# Shaping a minibinder for a cyanobacterial lysozyme inhibitor domain

A phenylalanine, set on a strand amid isoleucines and polar loops, marks this site on a C-type lysozyme inhibitor domain-containing protein from Cyanophyceae. An 87-residue minibinder faces it. All structures and binding effects here are computed by a model, not measured.

Target sequence: MINNPGAILPESSDSGFIKCNNDEIAIPKNTPVTVLNGNGKRTYSAFINNSLSDITLVLEDKSKAAINKGIVLKPNGSFEITSINLYKGKVSVISAQNSRLSFVECSE

Starting binder: DDEANLKVRMRQNGPYVNAIAAYVDDDGNKYLMVLTLRLENGKLKEAEEPKYFVQEKGKEDFKLIKESELPPKARRAFDRFLKRLLQ

Modelled complex:
């Protein structure tokens, strides 16, 4: 469950989705981390930077994560995977500083 | 350049606005413009350079591409939308 109210799941964690899993991970500086594995049933994901440093998010395996070569999440910045950009593969992150990422994945 | 063909999702979190615009070409390829914007004095400004992606028809992956690799119609639609946001 993502506990950043109003940012990812504005009404309820279960409204509009079949099953959702929420979590938060620590990202050690300069260390690629896998956030989501591939999931053929994914219908929605959201990611929020819950730290004070930029996080680079890539829609690829962690071996491809490189700082600023992807989607840069500023502190409190977010990114969503929805029907318009649906992506069912691995999601990985990297940051130049110790950081934290909150996320949700919803599946059919 | 047909902005009506864009599907857009935007979300504000703190001072940042994150936007995704999607354009599907005639061949079924999907192009994305991913924006990180910052609200300053009531106006939006780019916080990062726009990032562009393509998902080829029938493929799952979104590949990071340069703006120059966008089809002209997608580039015009994205540019028009971005200019309207930064107004």
């Amino acid at each position: 469950m993502i506990n950043n109210p109003g940012a990812i799941l504005p009404e309820s964690s279960d409204s509009g989705f079949i099953k959702c899993n929420n979590d938060e991970i620590a990202i050690p500086k300069n260390t690629p981390v896998t956030v989501l594995n591939g999931n053929g049933k994914r219908t929605y994901s959201a990611f929020i930077n819950n730290s004070l440093s930029d996080i680079t998010l890539v829609l690829e395996d962690k071996s491809k994560a490189a700082i600023n070569k992807g989607i840069v999440l500023k502190p409190n910045g977010s990114f969503e995977i929805t029907s318009i950009n649906l992506y069912k593969g691995k999601v990985s992150v990297i940051s130049a500083q110790n950081s934290r990422l909150s996320f949700v994945e919803c599946s059919e | 350049d047909d902005e009506a063909n864009l599907k857009v999702r935007m979300r504000q979190n703190g001072p940042y606005v994150n936007a995704i615009a999607a354009y599907v070409d005639d061949d079924g390829n999907k192009y994305l413009m991913v924006l990180t914007l910052r609200l300053e004095n009531g106006k939006l400004k780019e916080a990062e350079e726009p990032k562009y992606f393509v998902q080829e028809k029938g493929k799952e992956d979104f590949k990071l591409i340069k703006e120059s690799e966008l089809p002209p119609k997608a580039r015009r639609a994205f540019d028009r939308f971005l200019k309207r946001l930064l107004q």

Each candidate makes one binder substitution in the parent, the best design so far.

## The binder's fifth strand

What does K51R do, where the lysine hydrogen-bonds to the backbone of target N68 and G70? Predicted affinity rises, and this candidate becomes the parent. R51 keeps the same partners, while binder F62 gains a backbone-to-backbone hydrogen bond with target L59. Arginine's broad, donor-rich tip may suit backbone carbonyls better.

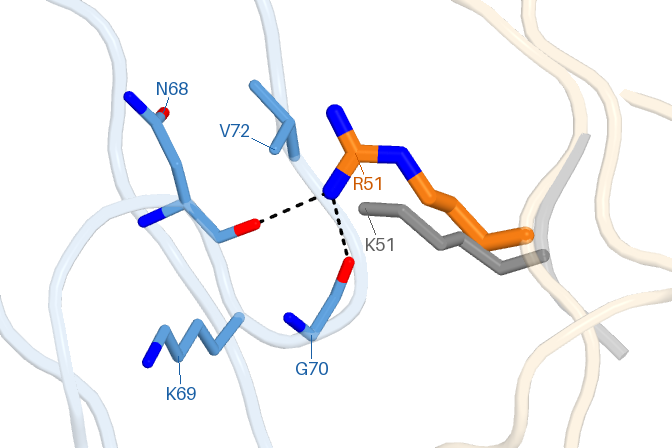
K51R beside target N68, K69, G70 and V72, with the old side chain gray, the new one orange and target residues blue. Each close-up shows one of several predicted models, with close polar atoms joined by dashes; the text goes by what most predictions agree on, which may be fewer bonds.

How does Q55K fare, given that the glutamine only grazes target L86? It scores far below the parent. K55 finds no lasting partner, although binder R51 now rests against target G70. Such small contact changes do not explain the drop.

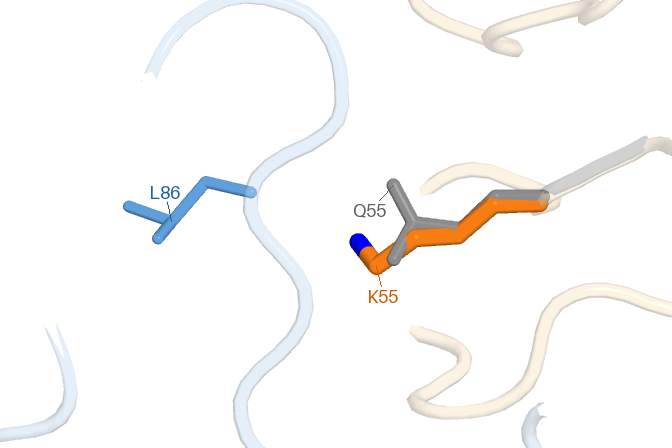
Q55K with target L86.

## Facing target N85 and I71

On the third strand, L32 packs against target N85, so what happens with L32Y? Predicted affinity falls sharply. The model cannot place this candidate with confidence, leaving its contacts unknown. The tyrosine ring may be too bulky for the space.

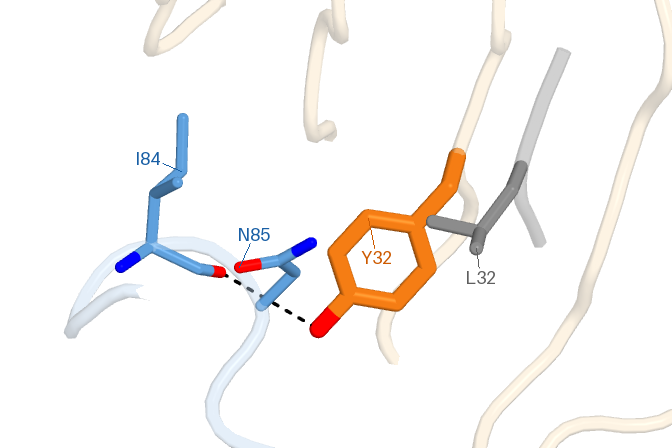
L32Y with target I84 and N85.

And L32R, at the same spot against N85? This too is predicted to be strongly deleterious, and no reliable binding arrangement emerges. Both replacements are longer and more polar than leucine, which suggests a preference for a compact, nonpolar side chain.

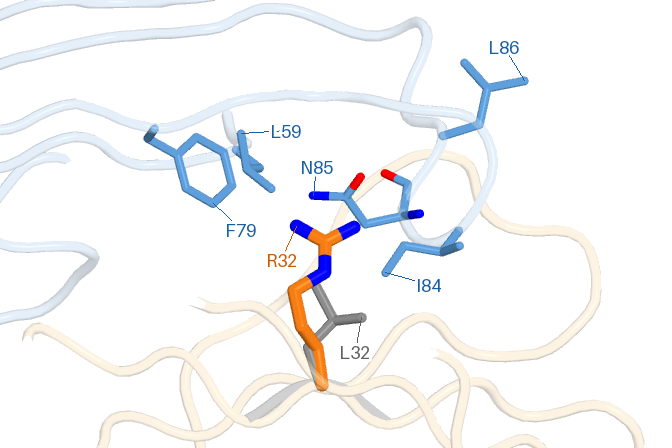
L32R laid onto the parent's pose, near target L59, F79, I84, N85 and L86.

What about F53A, where the fifth-strand ring lies against target G70 and I71? The substitution is predicted to weaken binding greatly. The complex becomes uncertain, plausibly because a methyl group leaves bare the nonpolar surface that the ring covers.

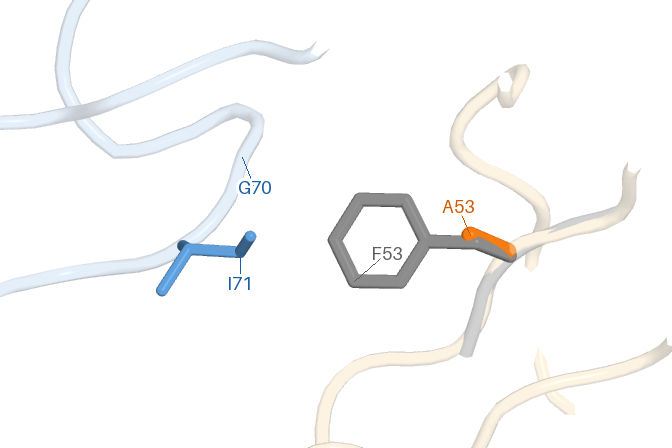
F53A laid onto the parent's pose, with target G70 and I71.

## The binder's loops and the neighboring strand

Loop residue F62 packs against target L59 and Y87 and shares a backbone hydrogen bond with L59. What follows from F62I? The candidate scores well below the parent and has no dependable pose. Isoleucine is also hydrophobic, so the ring's reach and flat shape probably matter.

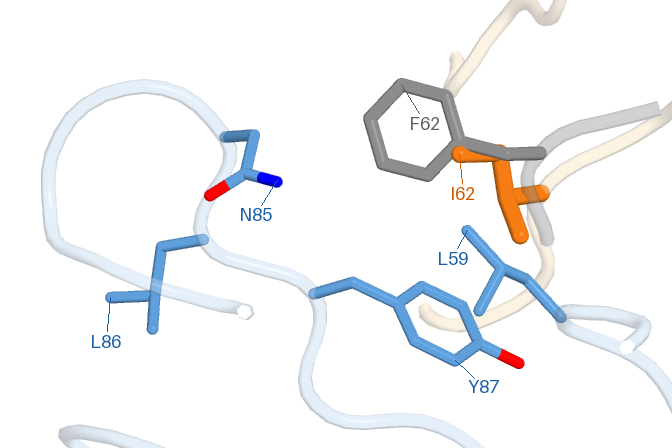
F62I among target L59, N85, L86 and Y87.

What is the effect of E48I, in a loop where the glutamate lies against target V72 and K74, forms a salt bridge with K74, and sits near the like-charged D54? Predicted affinity falls steeply, and the binder's placement is left in doubt. Isoleucine cannot pair with K74, a loss that may outweigh any relief from repulsion by D54.

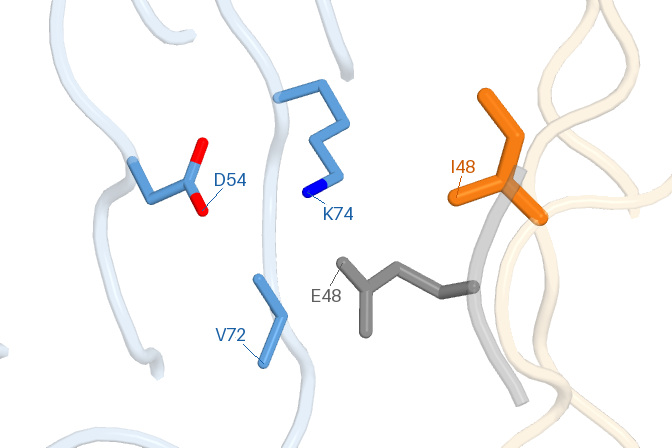
E48I with target D54, V72 and K74.

Binder D61 hydrogen-bonds to target Y87 and touches target E60 despite their shared charge. How does D61E compare? It is predicted to be deleterious. E61 merely brushes Y87, and binder F62 loses its backbone bond to target L59. New packing, of binder R51 on G70 and binder E60 on K88, apparently does not compensate. The extra methylene probably carries the carboxylate out of position.

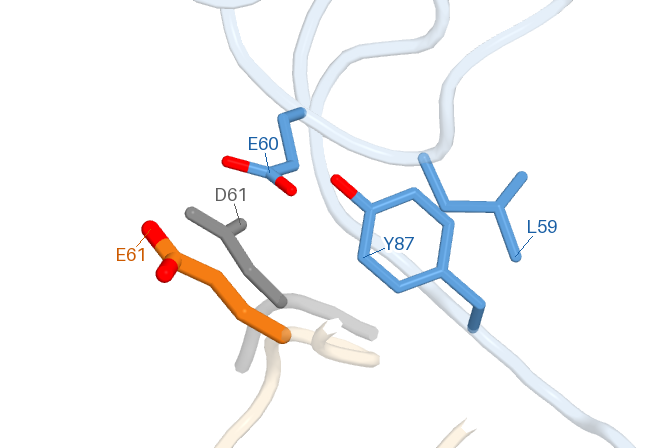
D61E with target L59, E60 and Y87.

What does F53Q make of the ring's place against target G70 and I71? Predicted binding is much weaker, with no trustworthy pose. Glutamine restores some of the length that alanine lacks, so the two results together point to a need for a broad, nonpolar face.

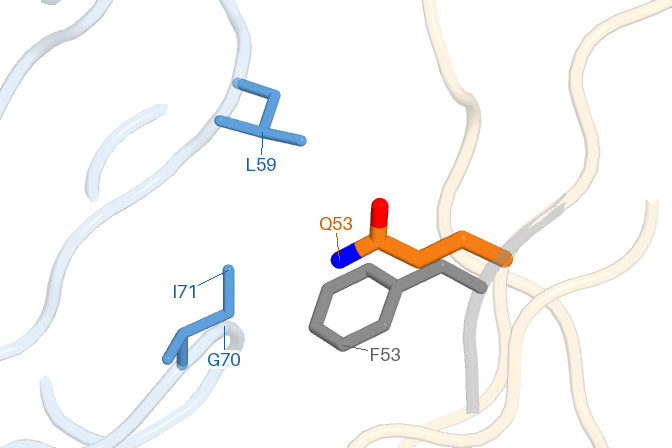
F53Q with target L59, G70 and I71.

How does E48L behave in place of the glutamate that meets target V72 and K74? It scores far below the parent. L48 still leans on K74, but the salt bridge and V72 contact are gone. Binder N18 gains packing on target S78, while binder E60 and D61 lose contact with target G89 and E60, respectively. As with isoleucine, the missing charge pair is the likely cost.

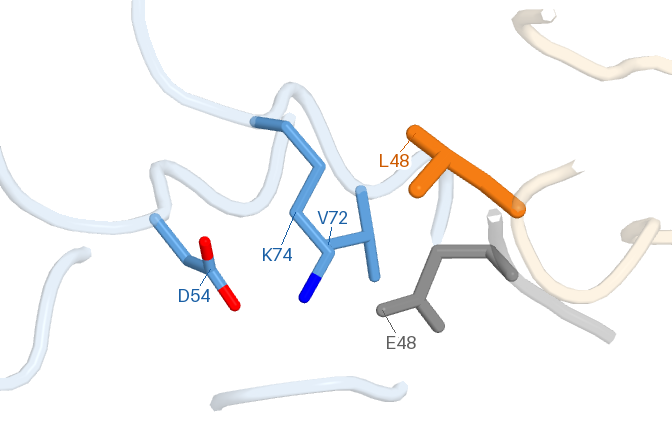
E48L with target D54, V72 and K74.

Binder E60 rests on target Y87 and G89, so what comes of E60G? The change is predicted to be neutral, and the parent stays. G60 has only a faint contact with Y87, suggesting that the glutamate's packing contributes little.

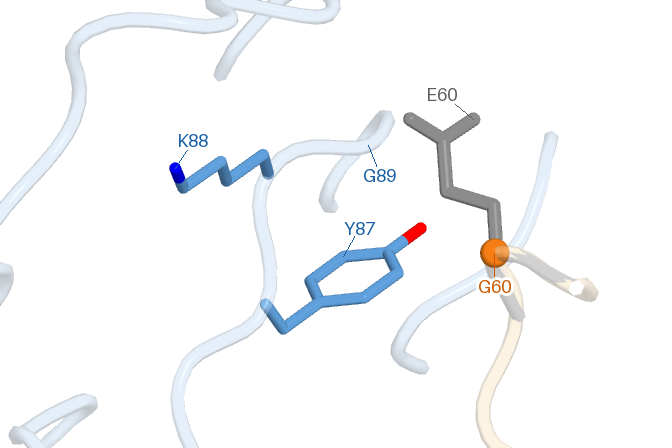
E60G with target Y87, K88 and G89.

What happens with R51Y, where the arginine hydrogen-bonds to the backbone of target N68 and G70? Predicted affinity drops a long way, and the model settles on no convincing complex. A rigid, uncharged ring probably cannot reproduce those bonds.

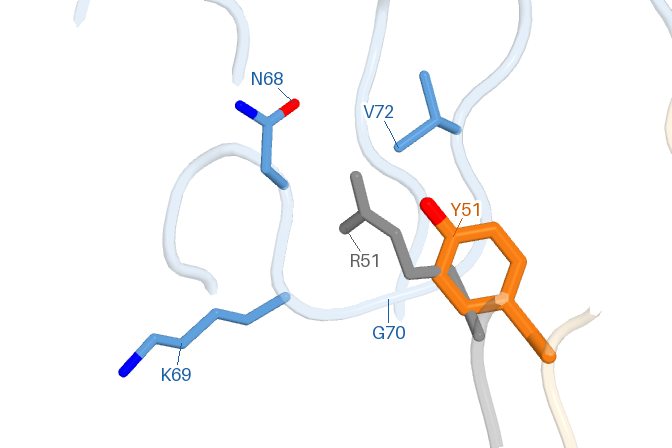
R51Y with target N68, K69, G70 and V72.

And R51M, facing the same backbone? It is likewise predicted to weaken binding severely, with an uncertain pose. Methionine is flexible but has no side-chain donor. Across the four residues seen here, a long, positively charged donor appears to suit this target loop best.

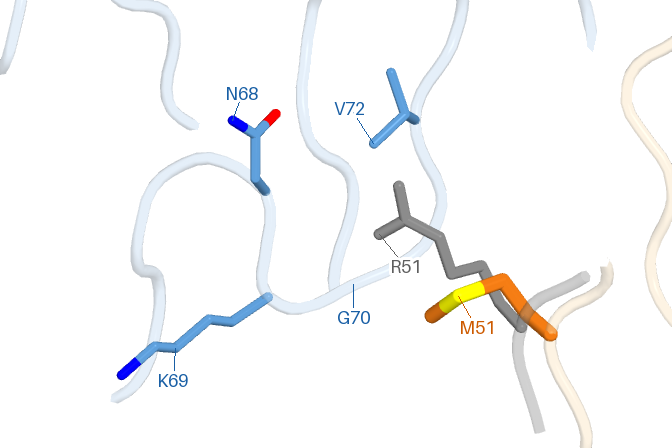
R51M with target N68, K69, G70 and V72.

## The binder's first and second strands

On the first strand, R9 packs against target I84. What does the charge reversal R9E do? It is predicted to be highly deleterious. E9 retains the I84 contact and packs and hydrogen-bonds with target T82, while binder N18 and T36 gain bonds to the target backbone. However, E9 also lies near target E80, and that repulsion may outweigh the gains.

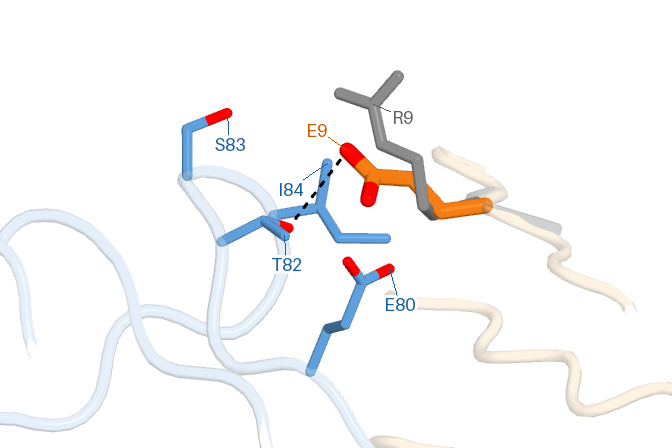
R9E with target E80, T82, S83 and I84.

How does N18Q fare on the second strand, where the asparagine hydrogen-bonds to target S78? It is predicted to strengthen binding and is carried forward as the parent. Q18 bonds to the backbone of S78 and packs against F79, the site's phenylalanine. The added length seems to let one amide side chain do both jobs.

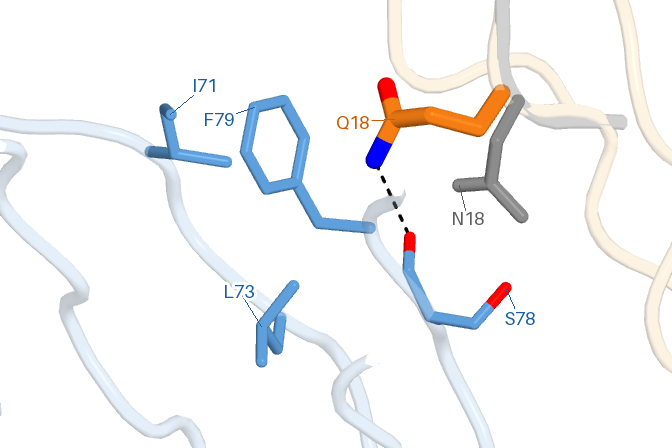
N18Q with target I71, L73, S78 and F79.

First-strand N13 hydrogen-bonds to the backbone of target N76 and touches S78. What results from N13E? The candidate scores far below the parent. E13 packs against G77 and S78 and bonds to the side chain and backbone of S78, but the N76 bond disappears. Binder Q18 also loses F79, and binder E60 loses Y87. Glutamate lacks asparagine's donor group, which may explain the lost bond and a less favorable fit.

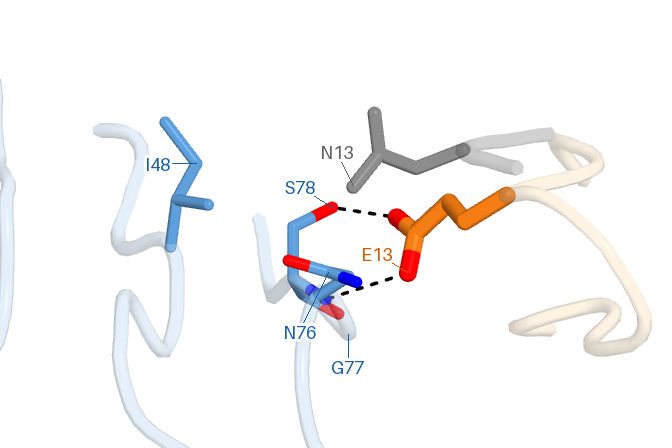
N13E with target I48, N76, G77 and S78.

## The interface as a whole

The best design carries K51R and N18Q. It scores far above the starting binder, and its predicted interface is confident.

Final binder: DDEANLKVRMRQNGPYVQAIAAYVDDDGNKYLMVLTLRLENGKLKEAEEPRYFVQEKGKEDFKLIKESELPPKARRAFDRFLKRLLQ

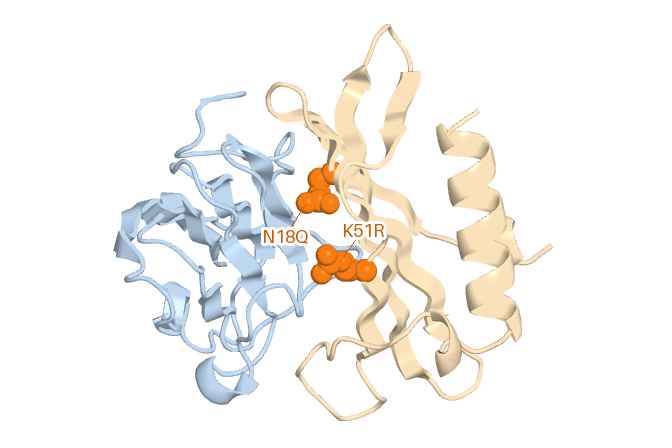
The final complex, with the target pale blue, the binder pale orange and the side chains that differ from the start as orange spheres.

What does this target want from a binder? The predictions favor aromatic rings at binder position 53, against target G70 and I71, and at 62, against L59 and Y87, with a compact leucine at 32 against N85. Binder I20, A22 and V34 add nonpolar packing around target I71, F79 and I84, though no candidate tests them.

Around this packing, the predictions favor arginine at 51 for the N68 and G70 backbone, glutamine at 18 for S78 and F79, and asparagine at 13 for the N76 backbone. They also favor glutamate at 48 to pair with K74, and the short aspartate at 61 to bond with Y87. Binder position 60 tolerates glycine.

The changes to avoid, by these predictions, are removing either ring, enlarging position 32, making 48 or 51 uncharged, and placing glutamate at 9 or 13. Lysine at 55 is also disfavored, for reasons the contacts leave open.